# Fitting a nanobody to a strand and its neighbours on YbeY

An exposed protein strand offers backbone hydrogen bonds, but water can make those too. A binder has to replace that water while also accommodating the greasy and charged side chains nearby. That was the problem at this site on endoribonuclease YbeY from a Chloroflexota bacterium. All structures and binding outcomes here were computed, not measured.

Target sequence: MPGIRGPSQGSLNLEIRVDYGPYGSGFNQSIAAAAEATLQDQDINSGSLTIVLTDEPGIRDYNRRYAGIDRPTDVLSFTDGEIDPDTGAAYIGDVIICPPVALTGAENGRHALLNELSLLTVHGVLHLLRYDHHNEGSRDHMWRAQERILRRLGSPTEENGGR

Starting nanobody: EVQLVESGGGLVRAGGSLRLSCAASLRSSYYRITNMGWFRQDPGKEREFVAAILLSDGSTSYPDSVKGRFTISKDNARNAVYLQMNNLKPEDTAVYYCAVTAYRGEYGLLKRYWGQGTQVTVSS

The predicted pose of the binder on its target:
């Protein structure tokens, strides 16, 4: 049974782990930077966060087991708590990313896979922090945060395909 | 959000049976409950997985420690699950927690919710 939650308890510092899975550590620095920039942008300075890179069978198993959908996807986010900025949450959550599936998104966005992995990391972490875009105000807020963070990371600004 | 109501724990002799219940209510139209199950925990230890069922197709999962003795089942109309525990052993003594996963597909976001726990004590 794969573990999804972080083991840290009561941390007063920010712990970001990248489990690079079968891909080697070549993506780690960019993904960790994307995660850190997202937490910093949102003024989160303590807690544990794990980014997991996995393959299509691995993320398909997560998707089936937890979402009831038996197919691969590019990213899933998981948490079992809310972030409490007054007390400093011990466990922020996990973002599970599948680089082979993400490659399709990179092609559609006309940018490199590493930029897509950074985008998916920023997006997944913002969703752990309770951003959404089901209404226009919330969507604009999340989109602006995402754009701001990606610009700081030096990633090209994506055209606004969904607005 | 999700609210959980657990029941059915208690004291039972080794070899006996208990049936746990967990009903979930969901207040949000953006989330769907997709997975329900049970974990158990001894004091000072991490929670141990016991059983899970997917609500979409009814498929179940168990660790070897309970396979063949415990059966999870669902009632989709009530958003409820039941854990039938047979041939109970003293090592099954623990607090049992209902666990529910809610999914918001447009974000790929999974949130797990925990019940308050119910004590199961198996005496020799």
């Amino acid at each position: 049974m794969p573990g999804i939650r972080g083991p840290s308890q009561g941390s007063l510092n920010l712990e970001i782990r990248v489990d690079y899975g079968p891909y080697g550590s070549g993506f780690n620095q960019s993904i960790a930077a994307a995660a850190e920039a997202t937490l910093q942008d949102q003024d989160i300075n303590s807690g544990s966060l794990t980014i997991v890179l996995t393959d299509e069978p691995g993320i398909r198993d997560y998707n089936r087991r937890y979402a009831g959908i038996d197919r691969p996807t590019d990213v899933l986010s998981f948490t079992d708590g809310e972030i409490d900025p007054d007390t400093g949450a011990a466990y922020i959550g996990d973002v599970i990313i599948c680089p082979p599936v993400a490659l399709t998104g990179a092609e559609n966005g006309r940018h490199a896979l590493l930029n897509e992995l950074s985008l998916l990391t920023v997006h997944g972490v913002l969703h752990l922090l309770r951003y959404d875009h089901h209404n226009e105000g919330s969507r604009d807020h999340m989109w602006r945060a995402q754009e701001r963070i990606l610009r700081r990371l030096g990633s090209p600004t994506e055209e606004n395909g969904g607005r | 959000e999700v609210q959980l109501v657990e029941s059915g724990g208690g004291l039972v002799r080794a070899g006996g049976s208990l049936r746990l219940s967990c009903a979930a209510s969901l207040r949000s139209s953006y989330y769907r409950i997709t997975n329900m199950g049970w974990f158990r925990q001894d004091p000072g230890k991490e929670r141990e997985f016991v059983a899970a069922i997917l609500l979409s197709d009814g498929s179940t999962s168990y660790p070897d420690s309970v396979k063949g003795r415990f059966t999870i089942s669902k009632d989709n109309a009530r958003n409820a699950v039941y854990l039938q525990m047979n041939n109970l052993k003293p090592e099954d003594t623990a607090v049992y927690y209902c666990a529910v996963t809610a999914y918001r597909g447009e974000y790929g976001l999974l949130k797990r919710y925990w019940g308050q726990g119910t004590q199961v004590t198996v005496s020799s």

Numbering runs sequentially along each chain and follows no antibody scheme. In the starting model, the binder's third binding loop, CDR3, lay along the target's strand, where Gly108, Leu110 and Arg112 made backbone hydrogen bonds to target Ser77 and Thr79. CDR1 met the target helix carrying Arg65, Tyr66 and Ala67.

## Trial 1: E106D

In this binder, E106D boosted predicted binding and was kept. Glu106 in CDR3 had no steady partner, whereas the shorter Asp106 grazed target Arg139. Their opposite charges may have helped, though so faint a contact explains little.

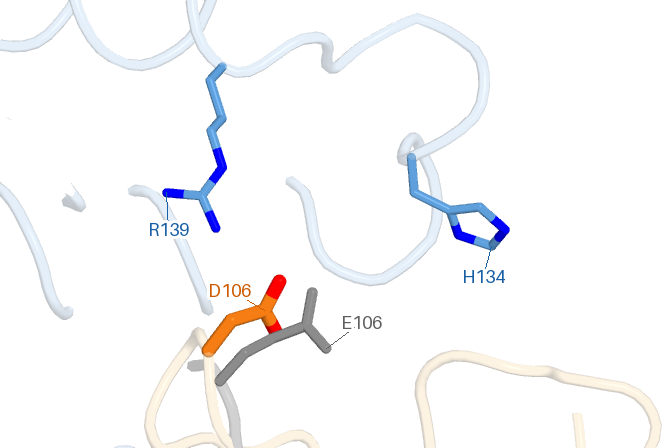
E106D, with the old side chain in gray, the new one in orange, and target His134 and Arg139 in blue. Only one of the repeated predictions is pictured each time, with dashes for its possible hydrogen bonds; the description keeps to bonds found in a majority of the models.

## Trial 2: Y31R, L54D and Y103T

Together, Y31R, L54D and Y103T were predicted to leave the binder far less able to bind. Tyr31 in CDR1 had brushed target Tyr131, Leu54 in CDR2 had rested on target Gly68, and Tyr103 in CDR3 had covered target Ala67 and Ile69. The variant could not be placed reliably, perhaps because polar replacements sacrificed this packing.

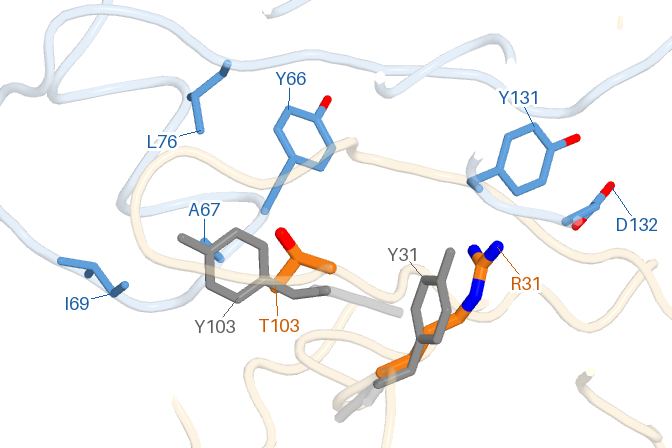
Y103T and Y31R laid onto the earlier design's pose, near target Ala67, Ile69 and Tyr131.

## Trial 3: L109V

The L109V variant performed worse in the predictions than the best design so far. Leu109 in CDR3 had lain against target Ser77 and Tyr131. Valine kept both and added target His127, while binder Arg104 and Tyr107 also reached target Tyr131, so the contacts did not explain the decline.

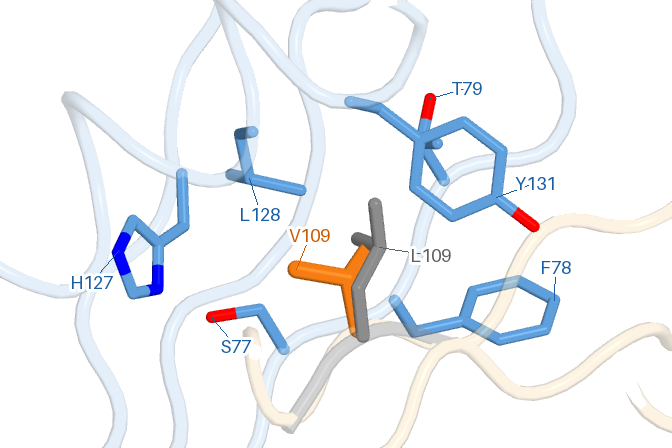
L109V among target Ser77, His127 and Tyr131.

## Trial 4: R112L

Under R112L, predicted affinity fell sharply. Binder Arg112 had leaned on target Phe78 and Asp80 while its backbone bonded to target Thr79. With leucine, no convincing complex emerged. A purely greasy side chain may be a poor neighbour for that aspartate.

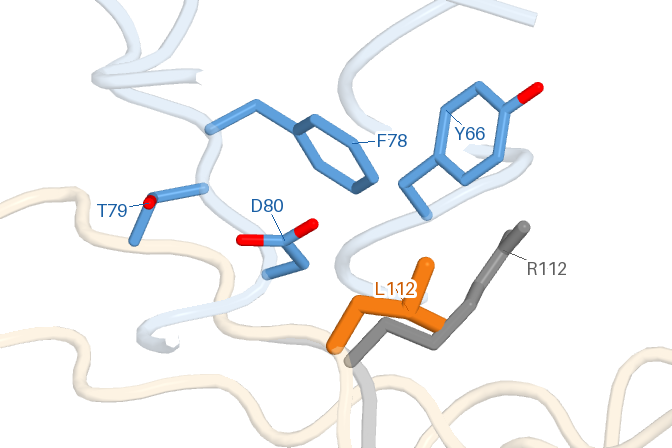
R112L beside target Phe78, Thr79 and Asp80.

## Trial 5: Y30L, Y107N and L110Q

Combining Y30L, Y107N and L110Q greatly reduced predicted binding. Tyr30 in CDR1 had touched target His134, Tyr107 in CDR3 had met target His127, and binder Leu110 had nestled among target Tyr66, Ala67 and Phe78. The variant's position was uncertain, and this trial alone could not apportion the loss.

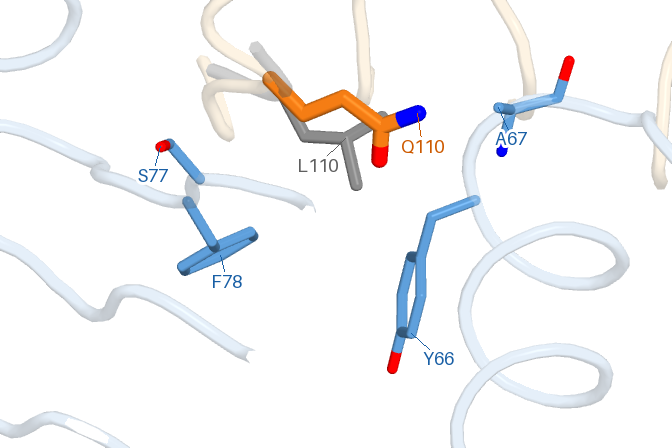
L110Q laid onto the earlier design's pose, near target Tyr66, Ala67 and Phe78.

## Trial 6: L110Q

L110Q alone was predicted to leave the binder much less able to bind, with no dependable bound structure. It was therefore sufficient for a loss like the previous one. Glutamine probably brought a water-loving amide to the hydrophobic patch that leucine had covered.

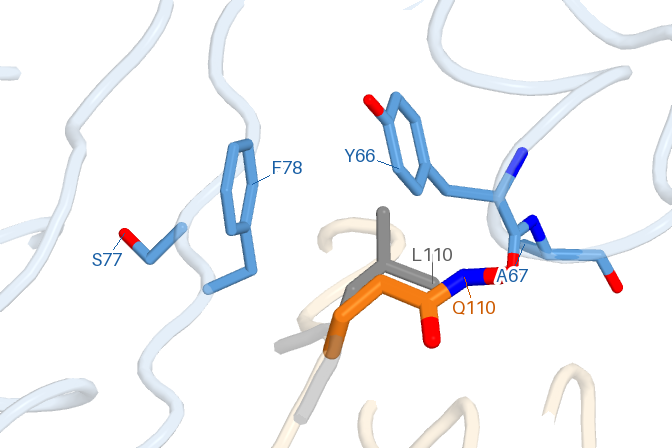
L110Q beside target Tyr66, Ala67, Ser77 and Phe78.

## Trial 7: L110E

The L110E variant was computed to perform far worse than the best design so far, and again could not be placed with confidence. Burying a charge against target Tyr66, Ala67 and Phe78 would mean shedding tightly held water for little return.

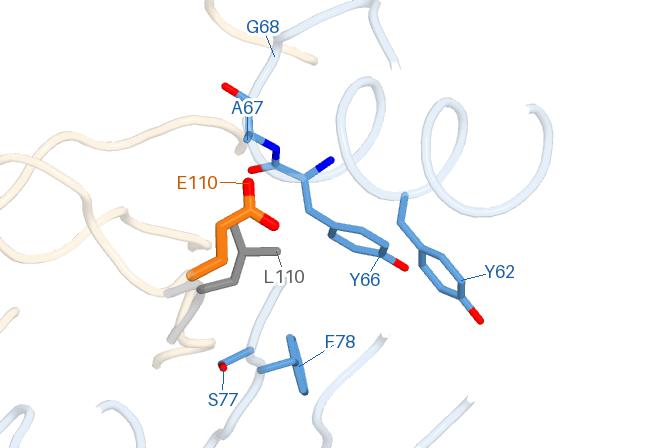
L110E laid onto the earlier design's pose, near target Tyr66, Ala67 and Phe78.

## Trial 8: Y107T and G108Y

Under Y107T and G108Y, modelled affinity dropped steeply, leaving no trustworthy complex. Binder Tyr107 had contacted target His127, and binder Gly108 had bonded to the backbone of target Ser77. A bulky ring at 108 may have crowded the strand, although the threonine could also have been responsible.

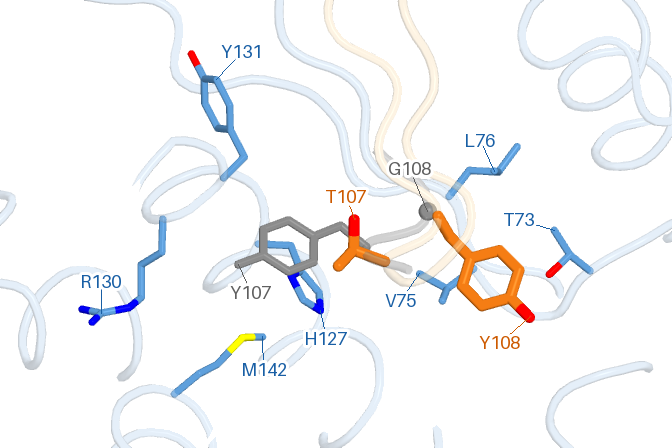
Y107T and G108Y near target Thr73, Val75, Leu76 and His127.

## Trial 9: Y31W and N35R

Y31W and N35R together boosted predicted binding, and both CDR1 substitutions were carried forward with E106D. The broader ring of Trp31 settled against target Tyr131, which tyrosine had only brushed. Arg35 kept asparagine's hydrogen bond to the backbone of target Arg65 and added packing against target Tyr66. Elsewhere, binder Arg112 gained a salt bridge to target Asp80. Either substitution, or both, could have driven the gain.

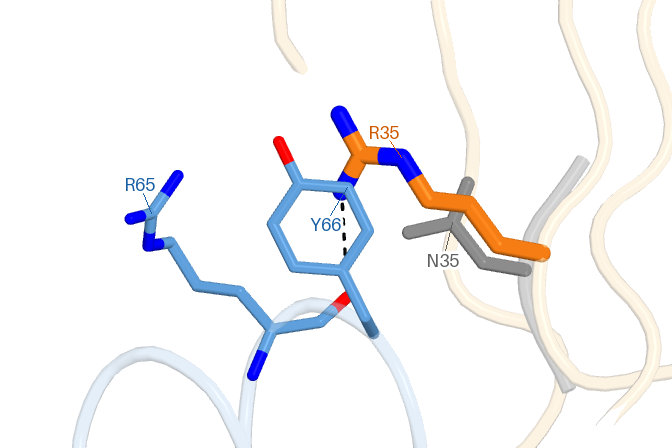
N35R beside target Arg65 and Tyr66.

## Trial 10: S28Q, Y103F and Y107F

S28Q, Y103F and Y107F were predicted to leave the binder about as able to bind, and were not kept. Position 28 in CDR1 had no steady contact either way. Phe103 still covered target Ala67 and Ile69, while Phe107 kept target His127 and added target Tyr131, suggesting that neither tyrosine's hydroxyl was essential.

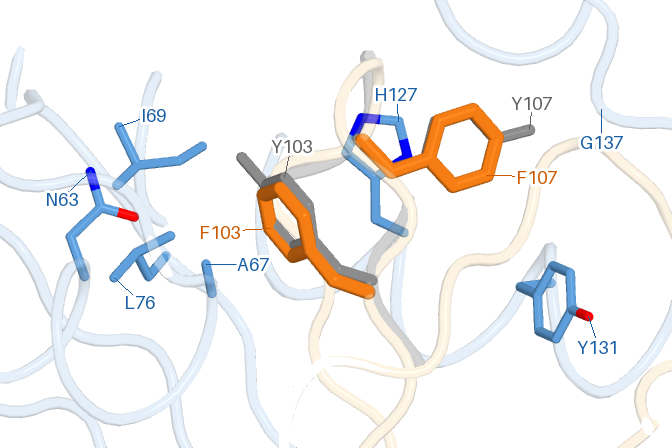
Y107F and Y103F with target Ala67, Ile69, His127 and Tyr131.

## Trial 11: Y103I

The Y103I variant performed far worse in the predictions than the best design so far. Isoleucine only skimmed target Ala67 and Ile69, and binder Trp31, Leu109 and Lys111 all lost their packing against target Tyr131, although binder Tyr107 gained target His133. Since phenylalanine had been tolerated, a flat ring at 103 probably helped seat the wider interface.

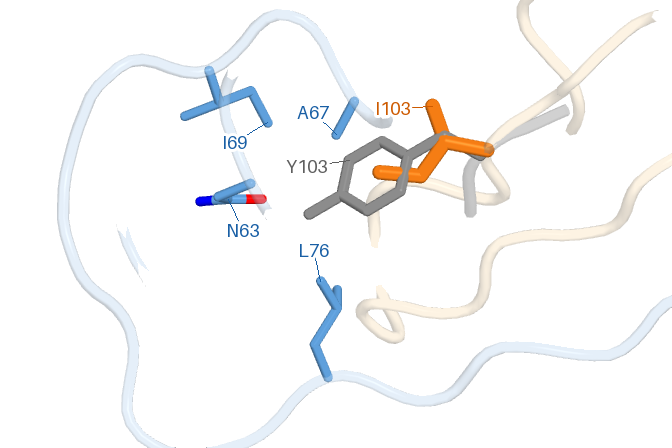
Y103I beside target Ala67 and Ile69.

## Trial 12: Y107L

Under Y107L, predicted affinity held roughly steady, so tyrosine stayed. Leucine preserved the contact with target His127 and also reached target Tyr131. This position apparently did not need an aromatic ring.

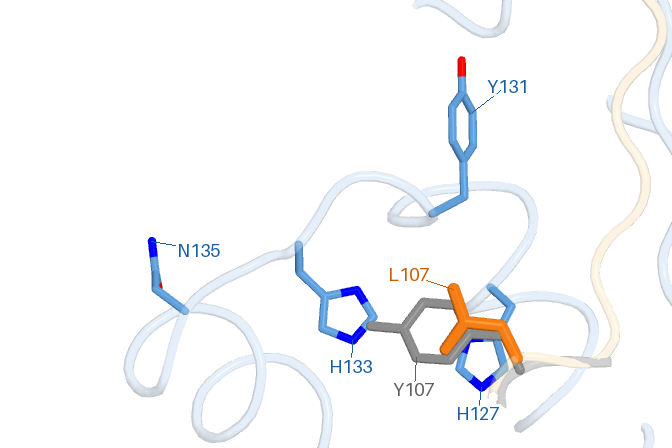
Y107L near target His127 and Tyr131.

## Trial 13: Y30D

Y30D did not appreciably alter predicted binding and was set aside. By this stage, binder Tyr30 had no steady target contact, and aspartate made none either, which probably explains the tolerance.

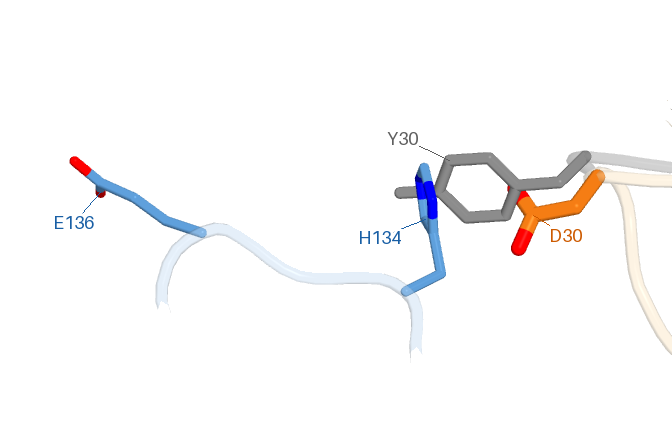
Y30D with target His134 and Glu136.

## Trial 14: S28R, S56G and R112P

S28R, S56G and R112P were predicted to leave the binder far less able to bind, with no reliable placement. Binder Ser28 had lacked a steady partner, and Ser56 in CDR2 had only grazed target Gly68. Proline was the likeliest cause, though untested alone: it lacks both the backbone NH used in strand pairing and the charge with which Arg112 had engaged target Asp80.

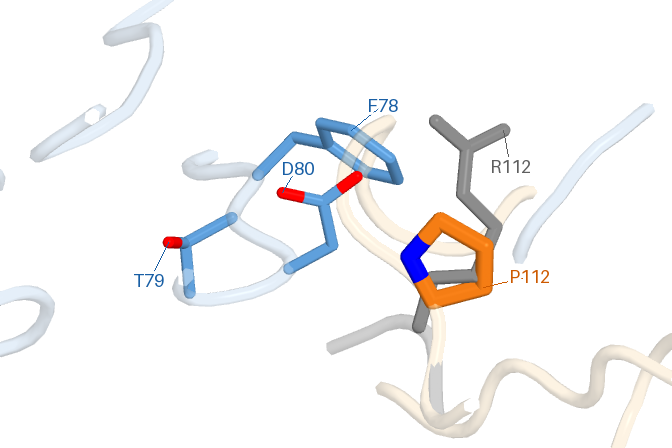
R112P laid onto the earlier design's pose, near target Phe78, Thr79 and Asp80.

## Trial 15: L109P

The L109P variant was computed to perform far worse than the best design so far and gave no credible complex. Binder Leu109 had rested on target Ser77 and Tyr131, between strand-pairing neighbours. Proline's ring may have distorted that stretch of backbone.

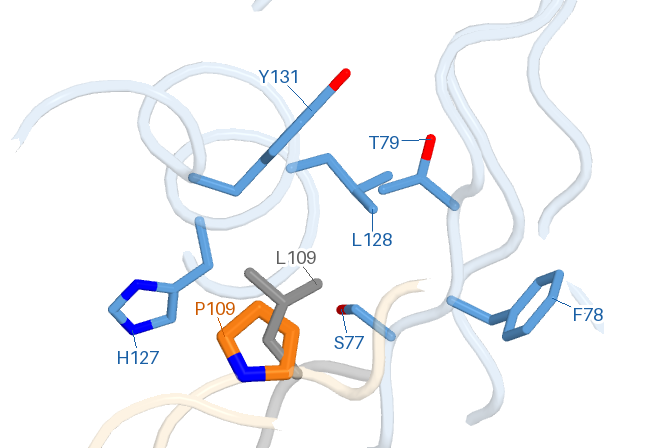
L109P laid onto the earlier design's pose, near target Ser77 and Tyr131.

## Trial 16: R112Y

Under R112Y, predicted affinity plunged and the bound position became uncertain. Tyrosine could not reproduce arginine's salt bridge to target Asp80. Like leucine, it may also have put unsuitable hydrophobic bulk at the strand's end.

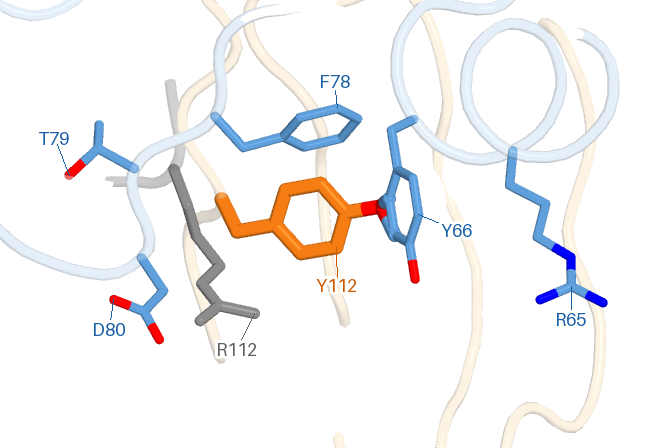
R112Y beside target Phe78, Thr79 and Asp80.

## Trial 17: S56T, G108N and R112T

S56T, G108N and R112T together boosted predicted binding and were kept. Thr56 sat against target Gly68, which serine had only grazed. Asn108 retained glycine's backbone bond to target Ser77, added hydrogen bonds to target Thr73 and the backbone of Val75, and pressed against target Leu76.

Thr112 kept the backbone bond to target Thr79 but gave up arginine's packing and salt bridge, and binder Trp114 lost a hydrogen bond to target Glu82. Arginine was thus dispensable in this setting, though gains elsewhere may have masked a cost.

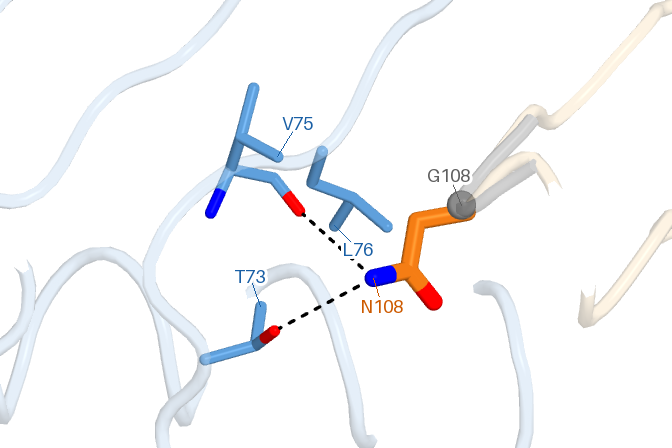
G108N beside target Thr73, Val75 and Leu76.

## What this target wants from a binder

The best design overall carried Y31W, N35R, S56T, E106D, G108N and R112T. It was predicted to bind far better than the starting nanobody, with a confidently modelled interface.

Final nanobody: EVQLVESGGGLVRAGGSLRLSCAASLRSSYWRITRMGWFRQDPGKEREFVAAILLTDGSTSYPDSVKGRFTISKDNARNAVYLQMNNLKPEDTAVYYCAVTAYRGDYNLLKTYWGQGTQVTVSS

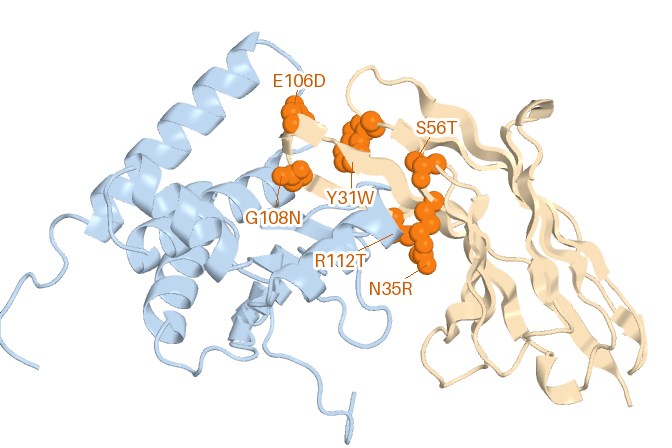
The final complex, with the target in pale blue, the binder in pale orange and side chains that differ from the start as orange spheres.

The predictions favor a CDR3 whose backbone pairs with target Ser77 and Thr79 through positions 108, 110 and 112. Around that pairing, they favor leucine at 110 for the hydrophobic patch, leucine over valine at 109, and an aromatic ring at 103 against target Ala67 and Ile69.

Other preferences emerged only in combinations: a compact hydrogen-bonding asparagine at binder position 108, and fuller packing from Trp31, Arg35 and Thr56. Position 112 worked as arginine or, alongside other substitutions, threonine. Position 107 accepted tyrosine, phenylalanine or leucine.

The predictions disfavor polar or charged replacements at binder position 110, leucine or tyrosine at 112, proline in the pairing stretch and, less certainly, a bulky ring at 108.